Side-chain swaps in a minibinder against a DUF6036 domain-containing protein

The target is a DUF6036 domain-containing protein from Xanthomonadales.

Target sequence: MAFNLREIFRTLADAKVDYVVVGGLAVILHGYLRATADLDLAIGLSPDNARRGMASLAAIGLRPRLPVTLEDFADPAKRAEWRDNRNMLVFPLWDPSNPLRSIDVFIDEPIAFEQLFQNAVTKEVDGVPVRVASIPHLIEMKRRAGRARDIEDIDKLQQIFEAGSDE

Starting minibinder sequence: SKKWKQFLKQLKRYKELKKIMEENGISFFIIEDFPLVTPENVSEEYLKDFEKALEQLEEILEEALQ

All structures and binding effects described here are computed predictions, not measurements.

The first step makes two swaps in the binder's second helix, A53→D and L57→F, and under them predicted affinity goes down sharply. In the starting design, A53 rests against target L33 and R34, and L57 against target A35. The variant cannot be placed reliably on the target. Burying a charge or adding bulk could be responsible, but the two effects are not separated. The starting design remains the running best.

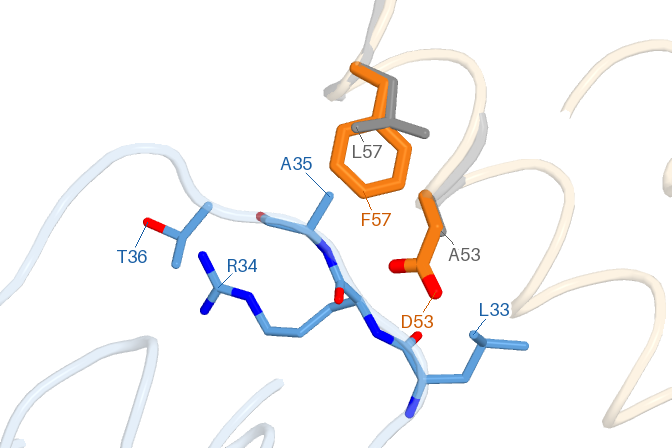
Binder A53→D and L57→F, laid onto the earlier pose, with old side chains gray, new ones orange and target L33, R34, A35 and T36 blue. These views use one predicted model apiece and draw its polar contacts as dashes; the description keeps to bonds found in a majority of the models.

Predicted binding after F28→H, in the binder's loop, is weaker. F28 only grazes target T36 and A37, yet the histidine variant has no dependable bound position. Such light contact does not explain the loss, and F28 stays.

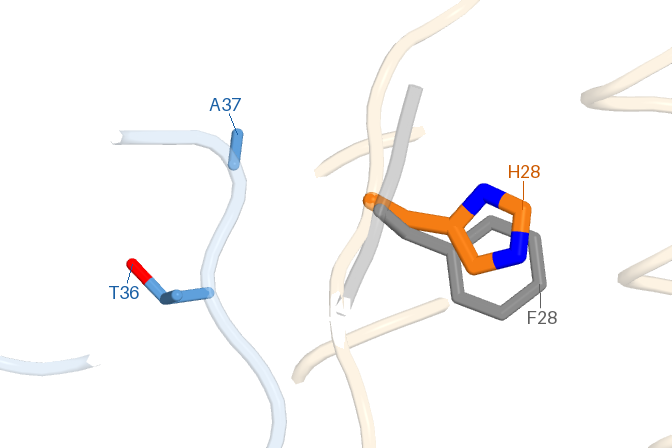
Binder F28→H with target T36 and A37.

The computed verdict on Y46→W, in the second helix, is a loss. Both rings lie against target L33, so the larger one finds no new partner. The contacts leave the decline unexplained, and tyrosine is retained.

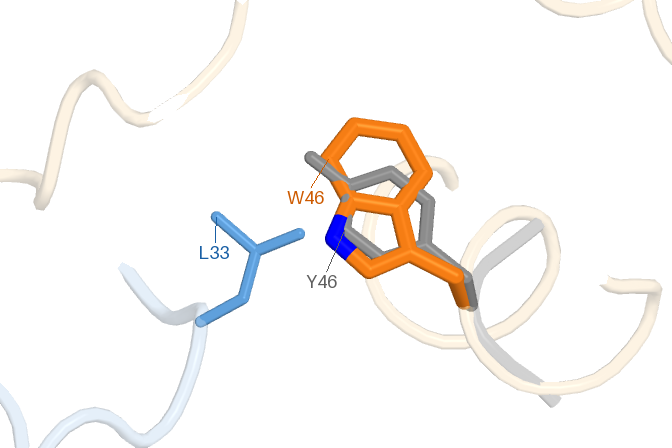
Binder Y46→W with target L33.

Relative to the running best, pairing L57→V with A64→L in the second helix is predicted to disfavor complex formation. L57 originally meets target A35, and A64 meets target L100, whereas the variant's placement is uncertain. Valine may leave a gap or leucine may crowd its neighbor, and neither swap is kept.

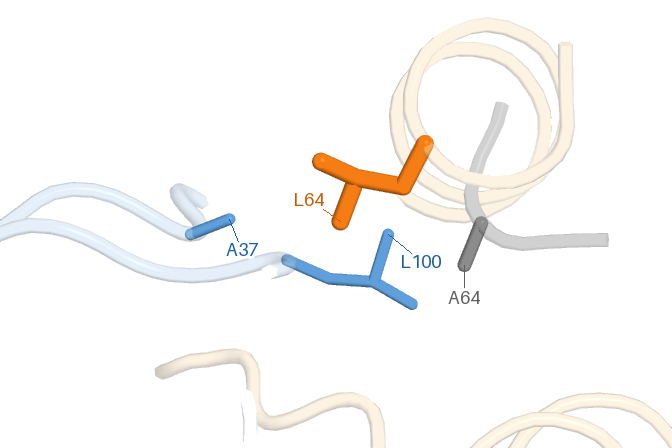
Binder A64→L with target A37 and L100.

The loop variant S27→P is modelled as stabilizing for binding. Serine touches target A2 and hydrogen-bonds to the backbone of target F3. Proline instead nestles against target F3, L100 and R101, while the backbone of binder G25 gains a hydrogen bond to target N98. The nonpolar ring probably suits this patch and may also stiffen the loop. This variant becomes the running best.

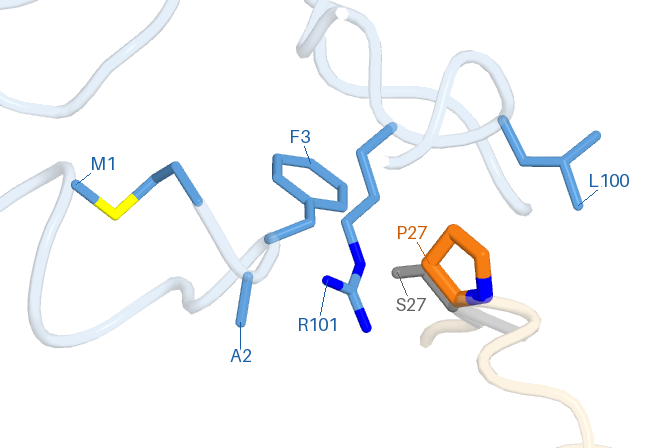
Binder S27→P with target M1, A2, F3, L100 and R101.

Under F29→T, in the same loop, predicted affinity goes down. Phenylalanine sits among target F3, L5, L25, T36, A37 and D38, while threonine reaches only target L25 and I28. The main-chain hydrogen bond with target T36 survives, which points to lost hydrophobic packing as the cost. F29 stays.

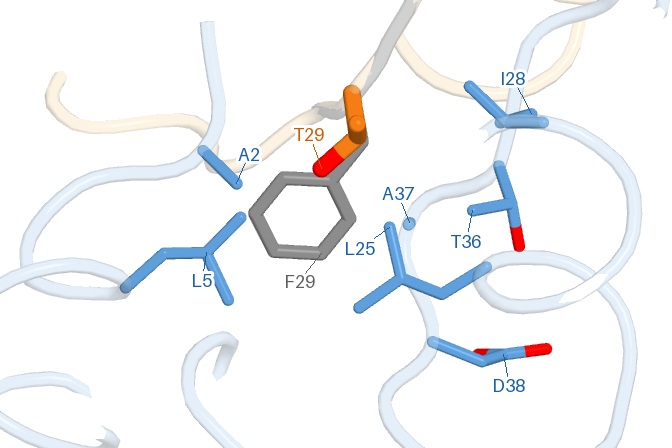
Binder F29→T with target A2, L5, L25, I28, T36, A37 and D38.

Binding after Q56→D, in the second helix, is predicted to be stronger. Glutamine offers a hydrogen bond to the backbone of target A35. Aspartate keeps that bond, packs against the same residue and forms salt bridges with target R34 and R149, and binder K52 also comes into contact with target R34. A negative charge appears to suit these neighboring arginines. D56 joins P27 in the running best.

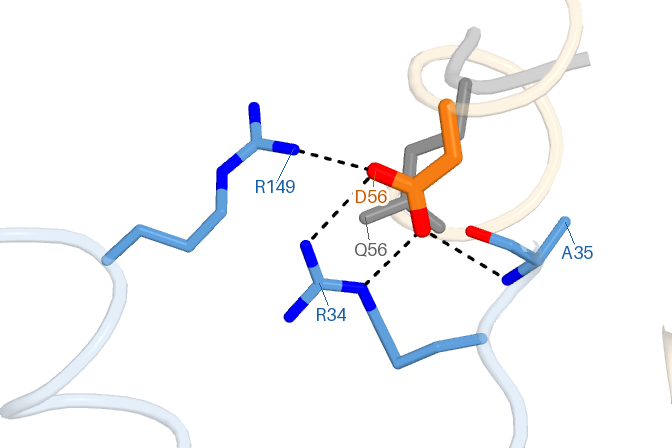
Binder Q56→D with target R34, A35 and R149.

For the loop swap F29→N, the computed verdict is a large loss. Asparagine preserves the main-chain bond with target T36, but of the ring's packing partners only target L25 remains. Binder G25 also loses its bond to target N98, and binder P27 parts from target F3. A small polar group here seems to loosen the adjoining loop, and the swap is dropped.

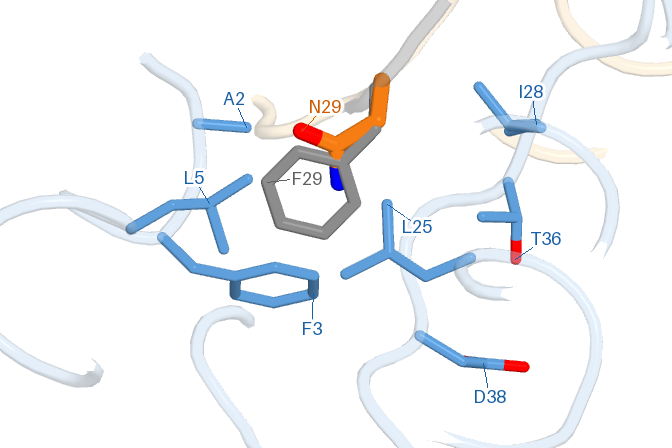
Binder F29→N with target A2, F3, L5, L25, I28, T36 and D38.

Relative to the running best, I60→L in the second helix seems to disfavor the modelled complex. Both isomers touch target T36 and A37, so the contacts give no clear cause. Isoleucine's branching may simply fit better, and it is kept.

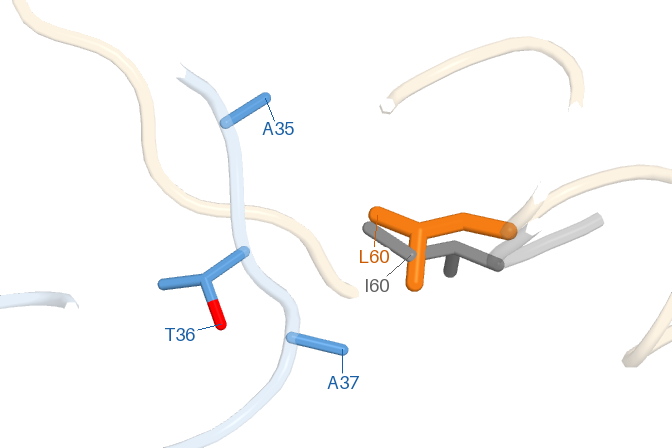
Binder I60→L with target A35, T36 and A37.

The variant combining F29→I in the loop with F50→Y in the second helix is predicted to be destabilizing for binding. I29 holds on to target F3, L5, L25 and T36, including the main-chain bond, but gives up target A37 and D38. Y50 lies against target L33 as F50 does. Either the shorter reach or the added hydroxyl could matter, and both swaps are discarded.

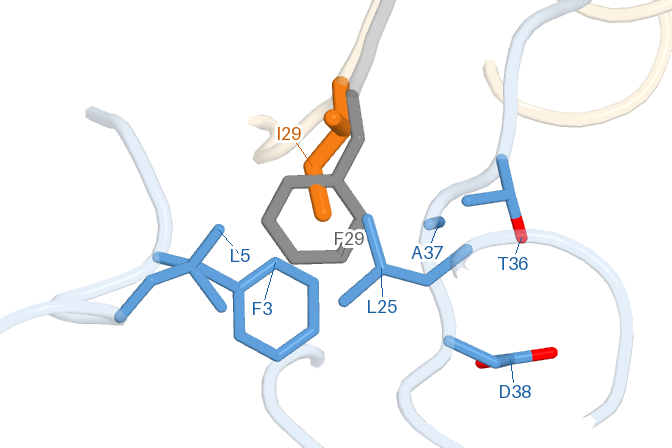
Binder F29→I with target F3, L5, L25, T36, A37 and D38.

Under the binder loop swaps P35→N and L36→K, predicted affinity goes up. Neither position has a lasting contact with the target before or after, so the contacts do not account for the gain. A change in loop conformation or a more polar surface might help indirectly, though neither swap can be credited alone. Both enter the running best.

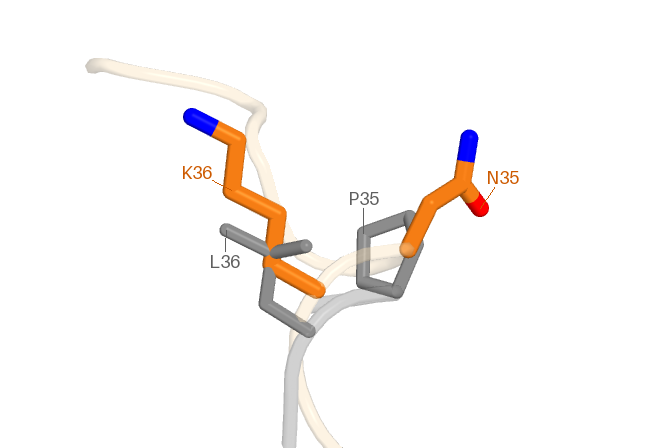
Binder P35→N and L36→K, with no target residue near enough to be drawn.

Computed binding after F29→E is much weaker. Glutamate maintains the main-chain bond with target T36, but the ring's broad packing shrinks to target L5 alone. New contacts elsewhere (binder I30 with target R34, binder E32 with target L33, binder I60 with target A35) do not compensate. A carboxylate is probably costly in this largely nonpolar pocket, and F29 remains.

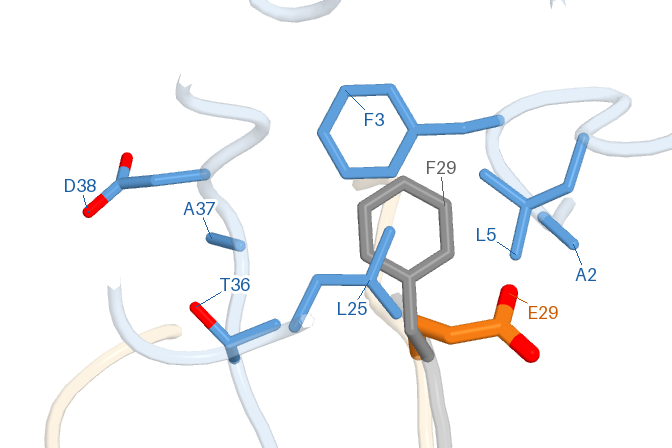
Binder F29→E with target A2, F3, L5, L25, T36, A37 and D38.

The next step is F29→Q, and the predicted verdict is a loss. Glutamine retains target L5 and L25 and the main-chain bond, but no longer packs against target F3, T36, A37 or D38. Binder I31 picks up target L29, and binder E32 picks up target L33. The neutral amide is likely easier to bury than a charge, yet a poor substitute for the ring. The running best is unchanged.

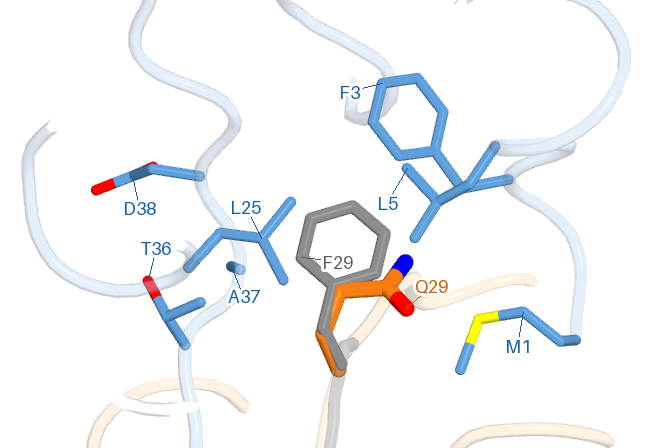
Binder F29→Q with target M1, F3, L5, L25, T36, A37 and D38.

Relative to the running best, A53→M in the second helix is expected to disfavor complex formation. Methionine meets target L33 and R34 just as alanine does, while binder I31 gains target L29 and binder P27 loses target F3. The longer side chain may nudge the binder out of its earlier fit, and alanine stays.

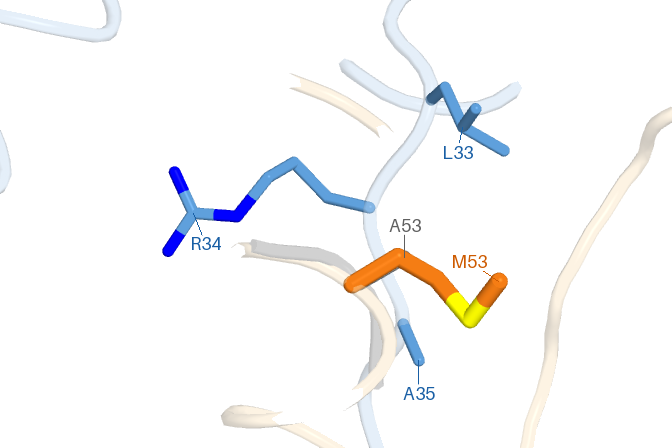
Binder A53→M with target L33, R34 and A35.

The helix variant F50→E is modelled as strongly destabilizing for binding. Glutamate still touches target L33, as phenylalanine does, but binder I30 loses hold of that leucine. A charge probably disrupts the hydrophobic cluster that the binder builds around it. The swap is not carried forward.

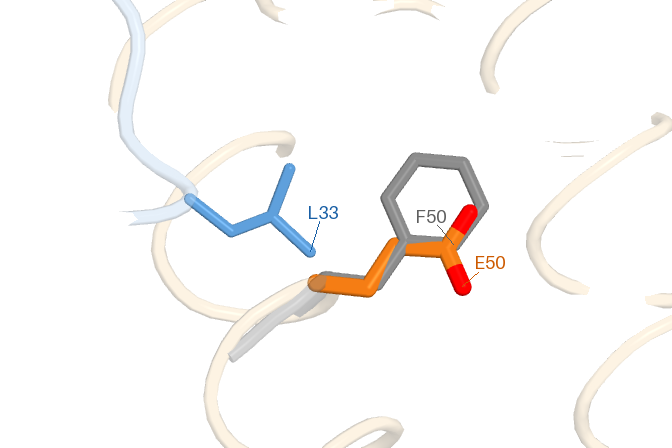
Binder F50→E with target L33.

Under F29→Y together with F50→P, predicted affinity goes down steeply. The original rings occupy the pocket by target L5 and L25 and cover target L33, respectively, while the variant yields no trustworthy bound arrangement. Proline may break the second helix, and the hydroxyl may not fit the pocket, but this step cannot tell those causes apart. Both phenylalanines stay.

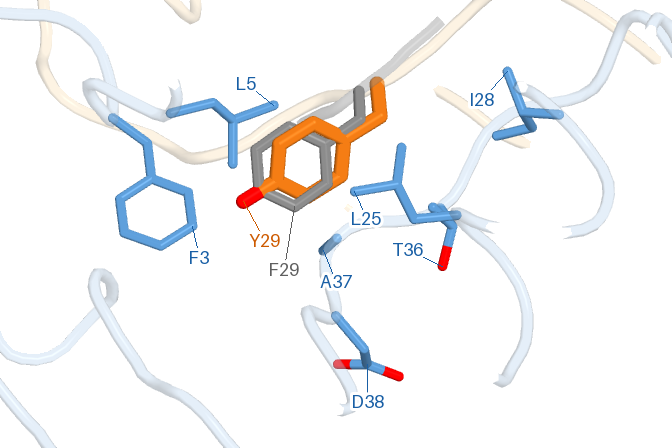
Binder F29→Y with target F3, L5, L25, I28, T36, A37 and D38.

Binding after I30→M in the loop and L57→F in the second helix is predicted to be much weaker. The partners are unchanged, with binder position 30 against target L33 and A35 and position 57 against target A35, so they offer no explanation. Crowding around that alanine is plausible, although neither swap is tested alone. The pair is set aside.

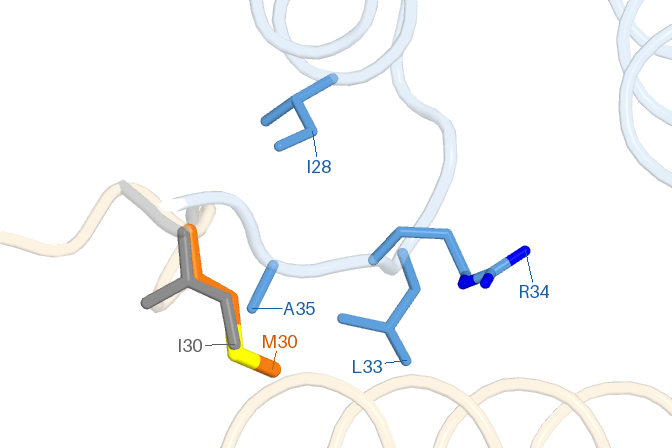
Binder I30→M with target I28, L33, R34 and A35.

For E59→D, in the second helix, the computed verdict is roughly neutral. Glutamate only brushes target R149, and the shorter aspartate has no persistent target contact. That marginal interaction seems to contribute little, and the running best keeps E59.

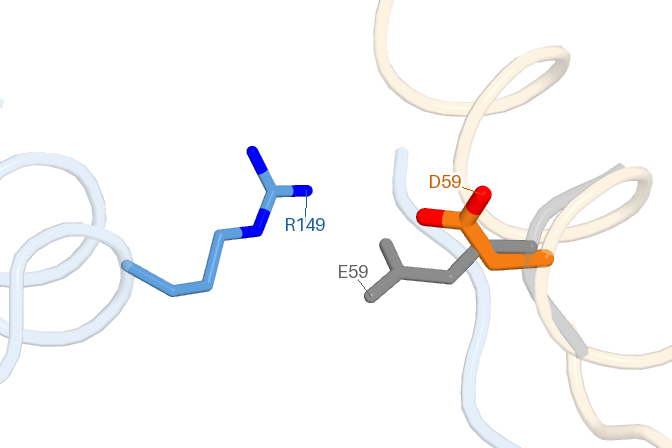
Binder E59→D with target R149.

The best design overall carries S27→P, P35→N, L36→K and Q56→D. It is predicted to bind far better than the starting design, and its interface is modelled with confidence.

Final sequence: SKKWKQFLKQLKRYKELKKIMEENGIPFFIIEDFNKVTPENVSEEYLKDFEKALEDLEEILEEALQ

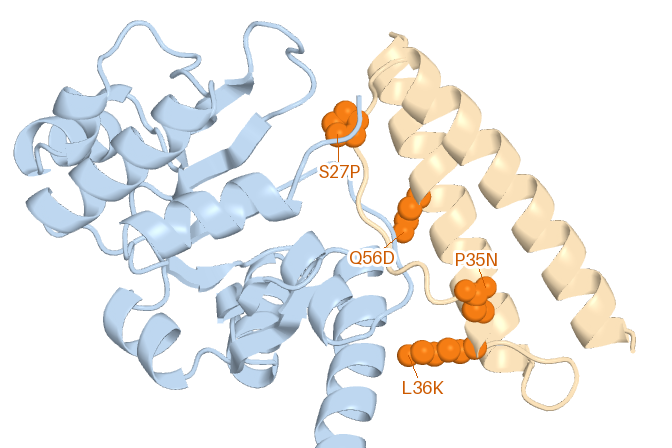
The final complex, with the target pale blue, the binder pale orange and side chains that differ from the start as orange spheres.

Against this target, the predictions favor a binder loop anchored by F29, whose ring sits among target F3, L5 and L25 while its backbone pairs with target T36. They also favor proline at binder position 27, against target F3, L100 and R101. Nonpolar or aromatic binder residues I30, Y46, F50 and a small A53 surround target L33, and binder L57 and I60 continue the aliphatic surface along target A35 to A37. An acidic side chain is favored at binder position 56, facing target R34 and R149. Binder E45 and D49 pair with target K156, and binder K52 with target E152, although no swap tests those salt bridges. Binder N35 and K36 are favored as a pair, without steady target contact.

The predictions argue against polar or charged replacements for binder F29, a negative charge at position 50, histidine at 28, larger side chains at 46 and 53, and even leucine in place of I60. On the whole, they favor preserving the shape of the existing hydrophobic contacts and placing charge where the target offers an opposite one.